# Side-chain changes in a minibinder against a DUF600 protein

The site on this DUF600 domain-containing protein from Eubacteriales mixes aliphatic and aromatic side chains with acidic, basic and amide groups, largely on helices. A binder must cover the nonpolar surface without stranding the polar groups beside it. The starting design was a helical minibinder of 85 residues.

Target sequence: MYNITQEMKNKIQEMDEKIFKQWDYLKKAIPRIIHWSKKNNCKIYNIECVAQFGMSVDIYIFYKTDKELNIYKESNIIDLTKEAVMNILTEIGYVEEFNDKVRFSFDSDENVQRKYLGNYGLRLHDD

Starting binder: MSEQLYEYLYFLAERLKNGYRDILEENGVDPSSEETKELIKERVFIRFKRYVEIGYLTSFAEYFKGYTEEELKDAIDEAVEDAIR

Co-folded model of the target and the binder:
Amino acid sequence: MYNITQEMKNKIQEMDEKIFKQWDYLKKAIPRIIHWSKKNNCKIYNIECVAQFGMSVDIYIFYKTDKELNIYKESNIIDLTKEAVMNILTEIGYVEEFNDKVRFSFDSDENVQRKYLGNYGLRLHDD
Amino acid sequence: MSEQLYEYLYFLAERLKNGYRDILEENGVDPSSEETKELIKERVFIRFKRYVEIGYLTSFAEYFKGYTEEELKDAIDEAVEDAIR
């Protein structure tokens, strides 16, 4: 049986530390993103970020209701929101340090409540 | 244990296995071995506690309040054994 060495554990810890550094940026970005959304009348109800090992990030934006989500999808709000997020990530230095590899998902809290009984972790996993 | 906690831990275990796969395989360790399961259990515990500490799952964190470390480790053991086969 081949053993996991201390060298392997050190590399794994280094990978995890990069993920945590991505989180330091995302934690700063989230309040700015929420503020932008309120100022632009497309209030975000909840936002979840998942930092990936490939140094990309998945950003999940949840509006309160299905109605809001549908209205925003039929307008230019989705594109404006993606642009605002990328501008914020650029301004705080995230894009320069890591990359601009961001994947967006837009959903509603009503859908999370209906399909996942309020479990956001389950919703993020299902994607 | 909470179904929501179990499902999150299962998800995290899969992501860590996939994230560490290259390092494991490059060093001749089977990603489905008992040694890999033990590694993943350790890393899930570390990562989960770090996420709670930094507030990653703020909307989610209240589901996890009140678990002892022993209860958390038991939940991790069950989820990792199911996720890594």
């Amino acid at each position: 049986m081949y053993n996991i060495t201390q060298e392997m554990k050190n590399k794994i810890q280094e990978m995890d530390e990069k993920i945590f550094k991505q989180w330091d940026y995302l934690k700063k970005a989230i309040p700015r993103i929420i503020h932008w959304s309120k100022k632009n009348n497309c209030k975000i109800y909840n936002i979840e970020c998942v930092a990936q090992f490939g140094m990309s990030v998945d950003i999940y934006i949840f509006y309160k209701t299905d109605k809001e989500l549908n209205i925003y999808k039929e307008s230019n709000i989705i594109d404006l929101t993606k642009e605002a997020v990328m501008n914020i990530l650029t301004e705080i230095g995230y894009v320069e340090e890591f990359n601009d590899k961001v994947r967006f998902s837009f959903d509603s809290d009503e859908n999370v409540q209906r399909k996942y009984l309020g479990n956001y972790g389950l919703r993020l996993h299902d994607d | 244990m909470s179904e929501q906690l179990y499902e999150y831990l299962y998800f995290l275990a899969e992501r860590l296995k996939n994230g560490y796969r290259d390092i494991l395989e490059e060093n001749g360790v089977d990603p489905s071995s008992e040694e890999t399961k033990e590694l993943i259990k350790e890393r899930v515990f570390i990562r989960f506690k770090r996420y709670v500490e930094i507030g990653y799952l703020t909307s989610f964190a209240e589901y996890f309040k009140g678990y002892t470390e022993e209860e958390l480790k038991d939940a991790i053991d069950e989820a990792v054994e199911d996720a890594i086969r």

All structures and binding outcomes were predicted by computation, and none was tested experimentally. Mutations refer to the binder, and each variant was compared with its parent, the best design up to that point.

## 1. I54→K

I54→K, in helix 2, raised predicted affinity. Isoleucine had rested against target W23; lysine gave up that contact but kept the backbone hydrogen bond to target K27. Elsewhere, binder R50 gained a salt bridge to target E17, binder R15 reached target V50, and binder Y56 moved its hydrogen bond from the backbone of target C49 to that of F20. The benefit may have come from this resettling rather than from lysine itself. K54 was carried forward.

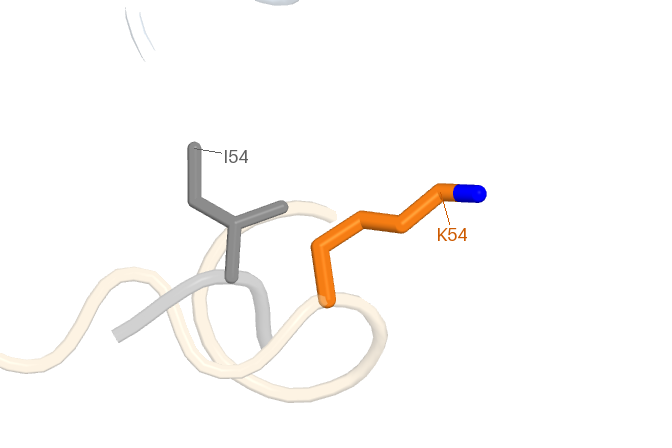
I54→K with the old binder overlaid on the new pose, old side chain gray and new orange; target residues, blue in the close-ups, are too distant to appear here. Dashes in these pictures mark polar contacts in a single prediction; the discussion ignores those that don't recur across predictions.

## 2. E35→D

Shortening a helix 2 acid with E35→D left predicted affinity about the same. Both side chains lay against target I4, suggesting that the extra methylene mattered little. The parent was kept.

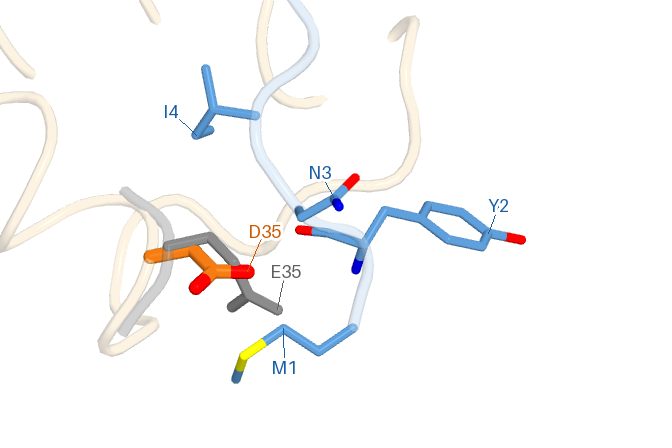
E35→D beside target M1, Y2, N3 and I4.

## 3. R21→K

R21→K, in helix 1, was expected neither to help nor to hurt. The charge was conserved, and neither residue made lasting contact with the target. A new hydrogen bond from binder Y63 to target N119 brought no evident advantage, and R21 stayed.

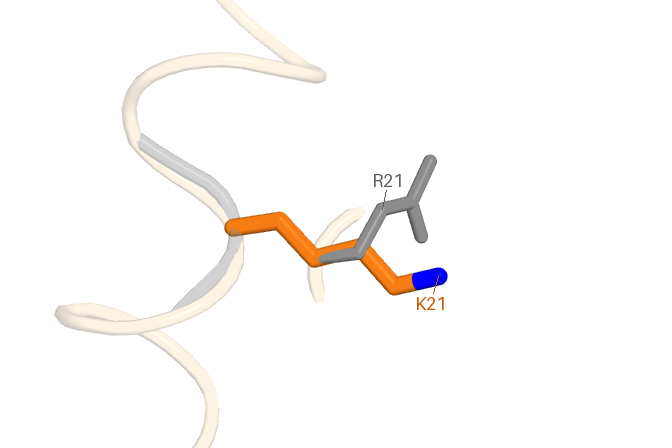
R21→K, with no target residue near enough to draw.

## 4. G19→A/R43→Q

The G19→A/R43→Q variant was a much poorer predicted binder and was discarded. In helix 2, R43 had lain along target I12 and Q13, hydrogen-bonded to Q13 and formed a salt bridge with D16. Shorter, neutral glutamine only grazed I12 and D16. In helix 1, the added methyl of A19 met target F53, while binder Y20 lost contact with that ring. Losing the salt bridge was a plausible cause, but so was crowding near F53, and neither mutation was tried alone.

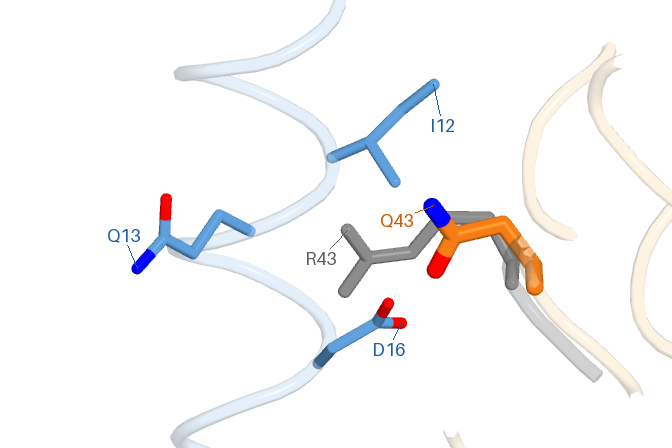
R43→Q with target I12, Q13 and D16.

## 5. F11→W

With F11→W, in helix 1, predicted affinity was essentially unchanged. Tryptophan preserved the contact with target H125 and also reached V50. The larger ring apparently fitted without adding much, and phenylalanine was retained.

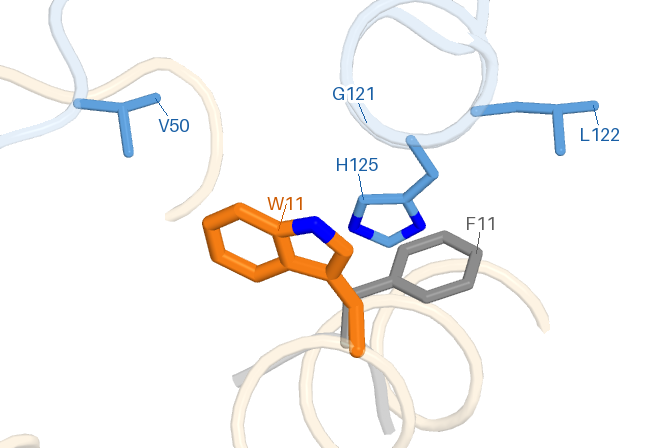
F11→W among target V50, G121, L122 and H125.

## 6. E3→K/R47→W

E3→K/R47→W gave a better predicted binder. In helix 2, R47 had formed a salt bridge with target D16 and touched F20. Tryptophan hydrogen-bonded to D16 instead and nestled against target D16, I19, F20 and F53. An indole suits such a spot, offering an NH to the carboxylate and a broad face to the nonpolar neighbors.

In helix 1, E3 had only brushed target N119, and K3 had no stable partner. Binder R15 exchanged its contact with target V50 for a hydrogen bond to the A51 backbone, and binder Y51 gained one to target W23. The contacts pointed to W47, although this variant could not separate the mutations. Both entered the parent.

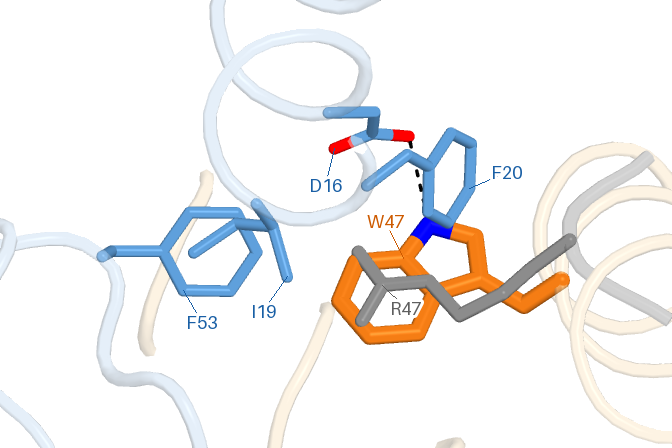
R47→W with target D16, I19, F20 and F53.

## 7. L24→F

The helix 1 mutation L24→F made little difference to predicted affinity and was not adopted. Leucine had contacted target I4, whereas phenylalanine only skimmed M8 and I12. Binder V29 and L39 also lost contact with target Y2 and I12, respectively, so the extra bulk did not appear to tighten the fit.

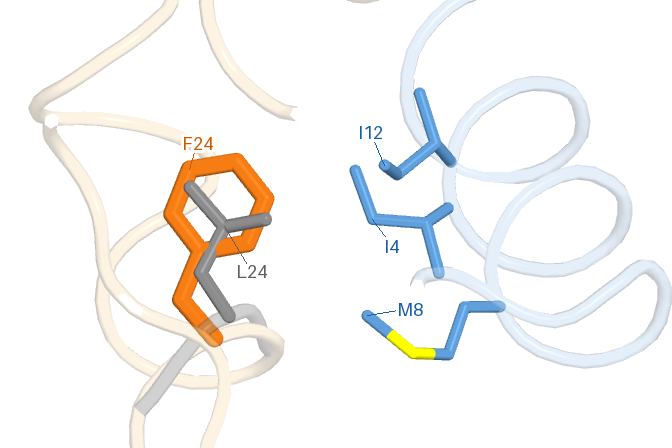
L24→F near target I4, M8 and I12.

## 8. F11→Y

F11→Y produced a comparable predicted binder. In this parent, phenylalanine touched target L122 and H125; tyrosine kept only H125, and its hydroxyl found no steady target partner. As with tryptophan, another aromatic ring seemed sufficient. F11 remained.

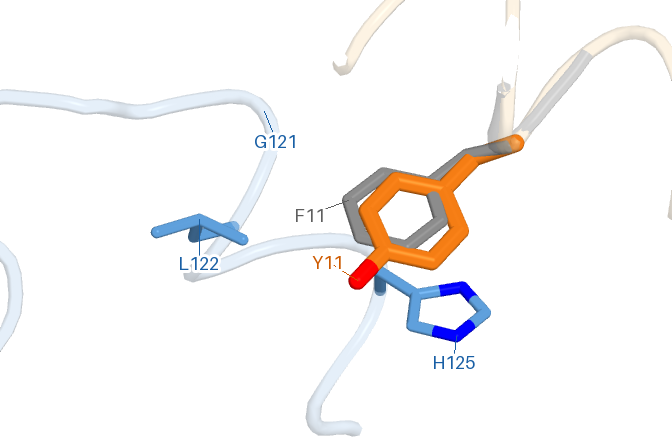
F11→Y beside target G121, L122 and H125.

## 9. R15→F

Predicted affinity was higher after R15→F, in helix 1. Arginine's hydrogen bond to the backbone of target A51 gave way to a ring lying against target Q52 and F53. Covering this surface, also approached by binder L16 and W47, was probably worth more than a hydrogen bond for which water could compete. The variant became the parent.

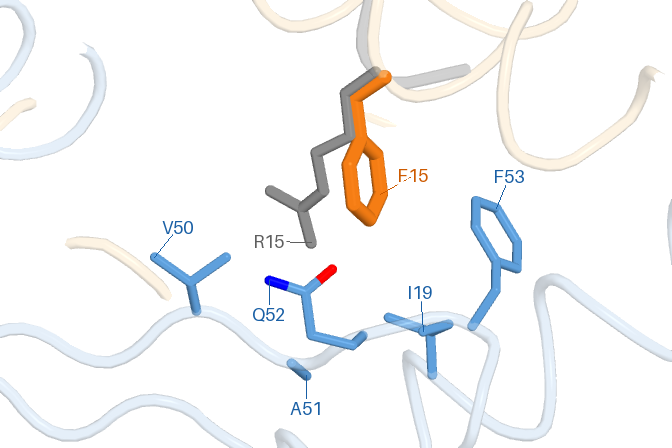
R15→F with target I19, V50, A51, Q52 and F53.

## 10. S59→H

S59→H, in helix 3, was roughly neutral for predicted binding. Serine had hydrogen-bonded to target E48, which the bulkier histidine scarcely reached. Binder F60 lost contact with target G121, while binder R43 gained contact with Q13. The serine bond thus appeared dispensable, but the parent stood.

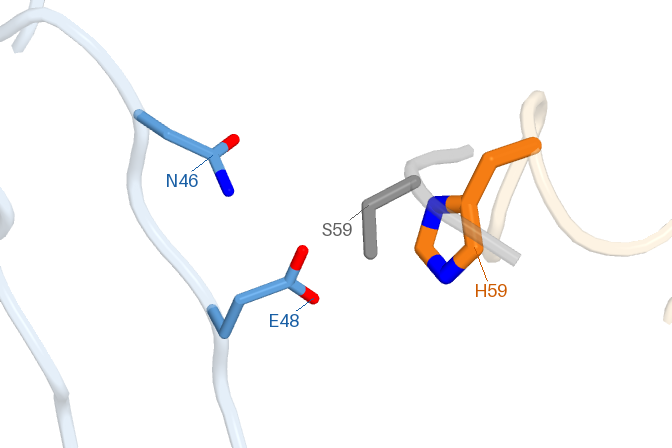
S59→H near target N46 and E48.

## 11. I23→V

Trimming a helix 1 side chain with I23→V had no appreciable effect on predicted affinity. Valine still met target M8, K11 and M15, and added I12. Either branched hydrophobe seemed to cover this patch adequately, and I23 was kept.

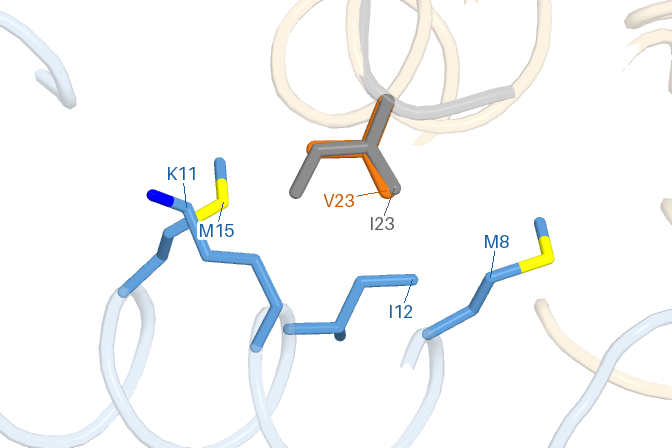
I23→V among target M8, K11, I12 and M15.

## 12. W47→R

The reversion W47→R lowered predicted affinity. Arginine touched target F20 but lost tryptophan's contacts with I19 and F53 and its hydrogen bond to D16, without restoring the earlier salt bridge. Because K3 was still present, this variant isolated position 47 and supported tryptophan as a source of the gain in variant 6. W47 was retained.

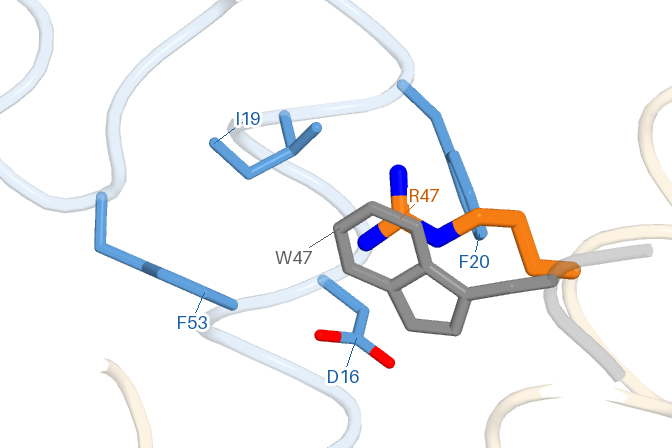
W47→R with target D16, I19, F20 and F53.

## 13. Q4→I/F11→S

Q4→I/F11→S, both in helix 1, was expected to hurt binding. Isoleucine sat closer against target N119 than glutamine had, but binder E7 lost its hydrogen bond to that residue. Serine hydrogen-bonded to target H125 in place of the ring's contacts with L122 and H125. Since every aromatic tried at position 11 was tolerated, removing the ring may have been costly, though I4 could also have contributed. Neither mutation was kept.

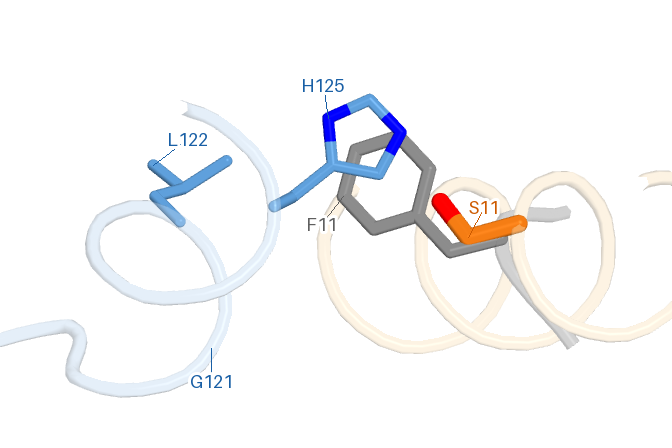
F11→S beside target G121, L122 and H125.

## 14. L39→E

Predicted affinity held about level with L39→E, in helix 2. Leucine had touched target I4 and I12. Glutamate kept I4, lost I12 and formed a salt bridge with target K9. The new ion pair may have offset the lost nonpolar contact, and the parent was unchanged.

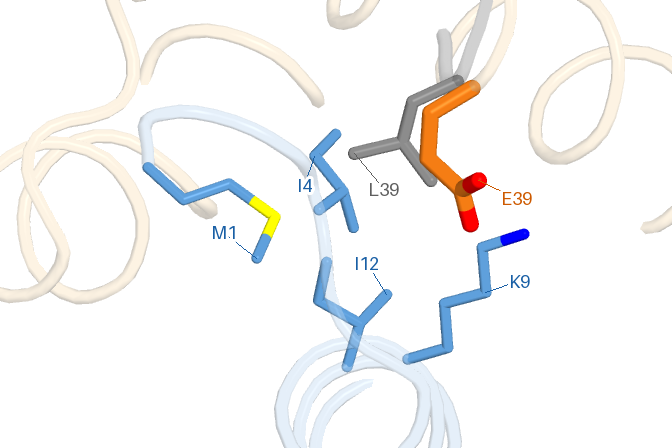
L39→E with target M1, I4, K9 and I12.

## 15. L16→T

L16→T, in helix 1, yielded a poorer predicted binder and was dropped. Leucine had pressed against target F53, which threonine hardly reached, and binder F11 lost contact with target L122. A short, polar side chain probably covered the aromatic ring less well; threonine is also less favorable in a helix.

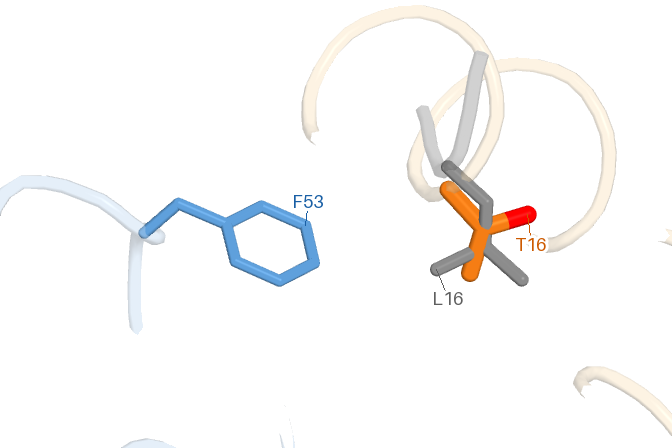
L16→T next to target F53.

## 16. V29→N/G55→Y

Predicted affinity was lower for V29→N/G55→Y, which altered two loops. Valine had contacted target I4 and M8; asparagine kept M8 and hydrogen-bonded to the backbone of target Y2. Tyrosine at 55 made only glancing contact with target W23, D24 and K27. Its neighbor, binder Y56, lost contact with target F20 and its hydrogen bonds to the F20 backbone and D24. Replacing a flexible glycine may have displaced Y56, but the two mutations were not separated. The parent was kept.

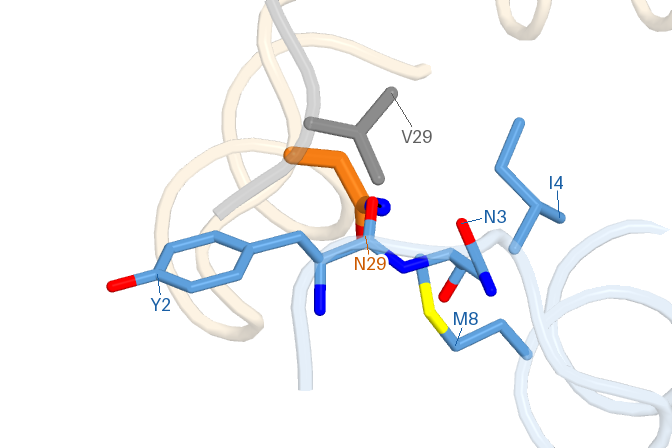
V29→N with target Y2, N3, I4 and M8.

## The final design and the target's preferences

The best design was variant 9, carrying E3→K/R15→F/R47→W/I54→K. It was a far better predicted binder than the start, with a confidently modelled interface.

Final binder: MSKQLYEYLYFLAEFLKNGYRDILEENGVDPSSEETKELIKERVFIWFKRYVEKGYLTSFAEYFKGYTEEELKDAIDEAVEDAIR

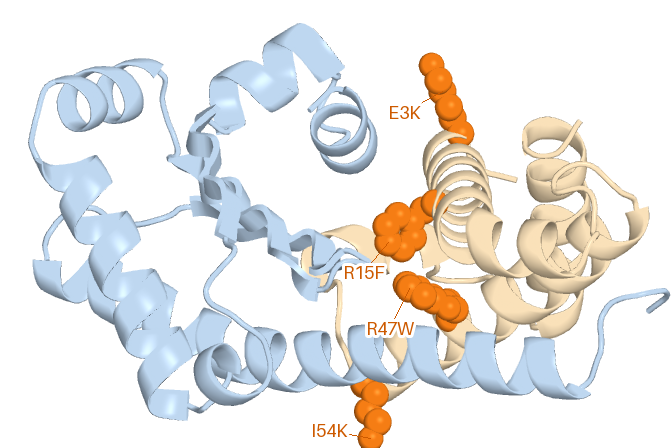
The final complex, target pale blue and binder pale orange, with side chains that differ from the start as orange spheres.

The predictions favored large nonpolar side chains around target F53: phenylalanine at binder position 15, leucine at 16, and tryptophan at 47, which also hydrogen-bonded to target D16. Binder Y20 and R43 engaged the same acid, while binder R50, Y51 and Y56 gathered around target F20. Lysine was preferred to isoleucine at 54, possibly indirectly.

Other positions were more permissive in the models. Any of the three aromatics served at binder position 11, opposite target H125. Along the target's I4, M8 and I12 surface, isoleucine or valine worked at binder position 23, either acid at 35, and leucine or glutamate at 39.

The predictions argued against threonine at 16 and arginine at 15 or 47. Less certainly, because the mutations came in pairs, they discouraged shortening and neutralizing R43, removing the ring at 11, making V29 polar, or enlarging G19 or G55. Overall, they favored covering the target's aromatic patch while keeping polar partners for its D16.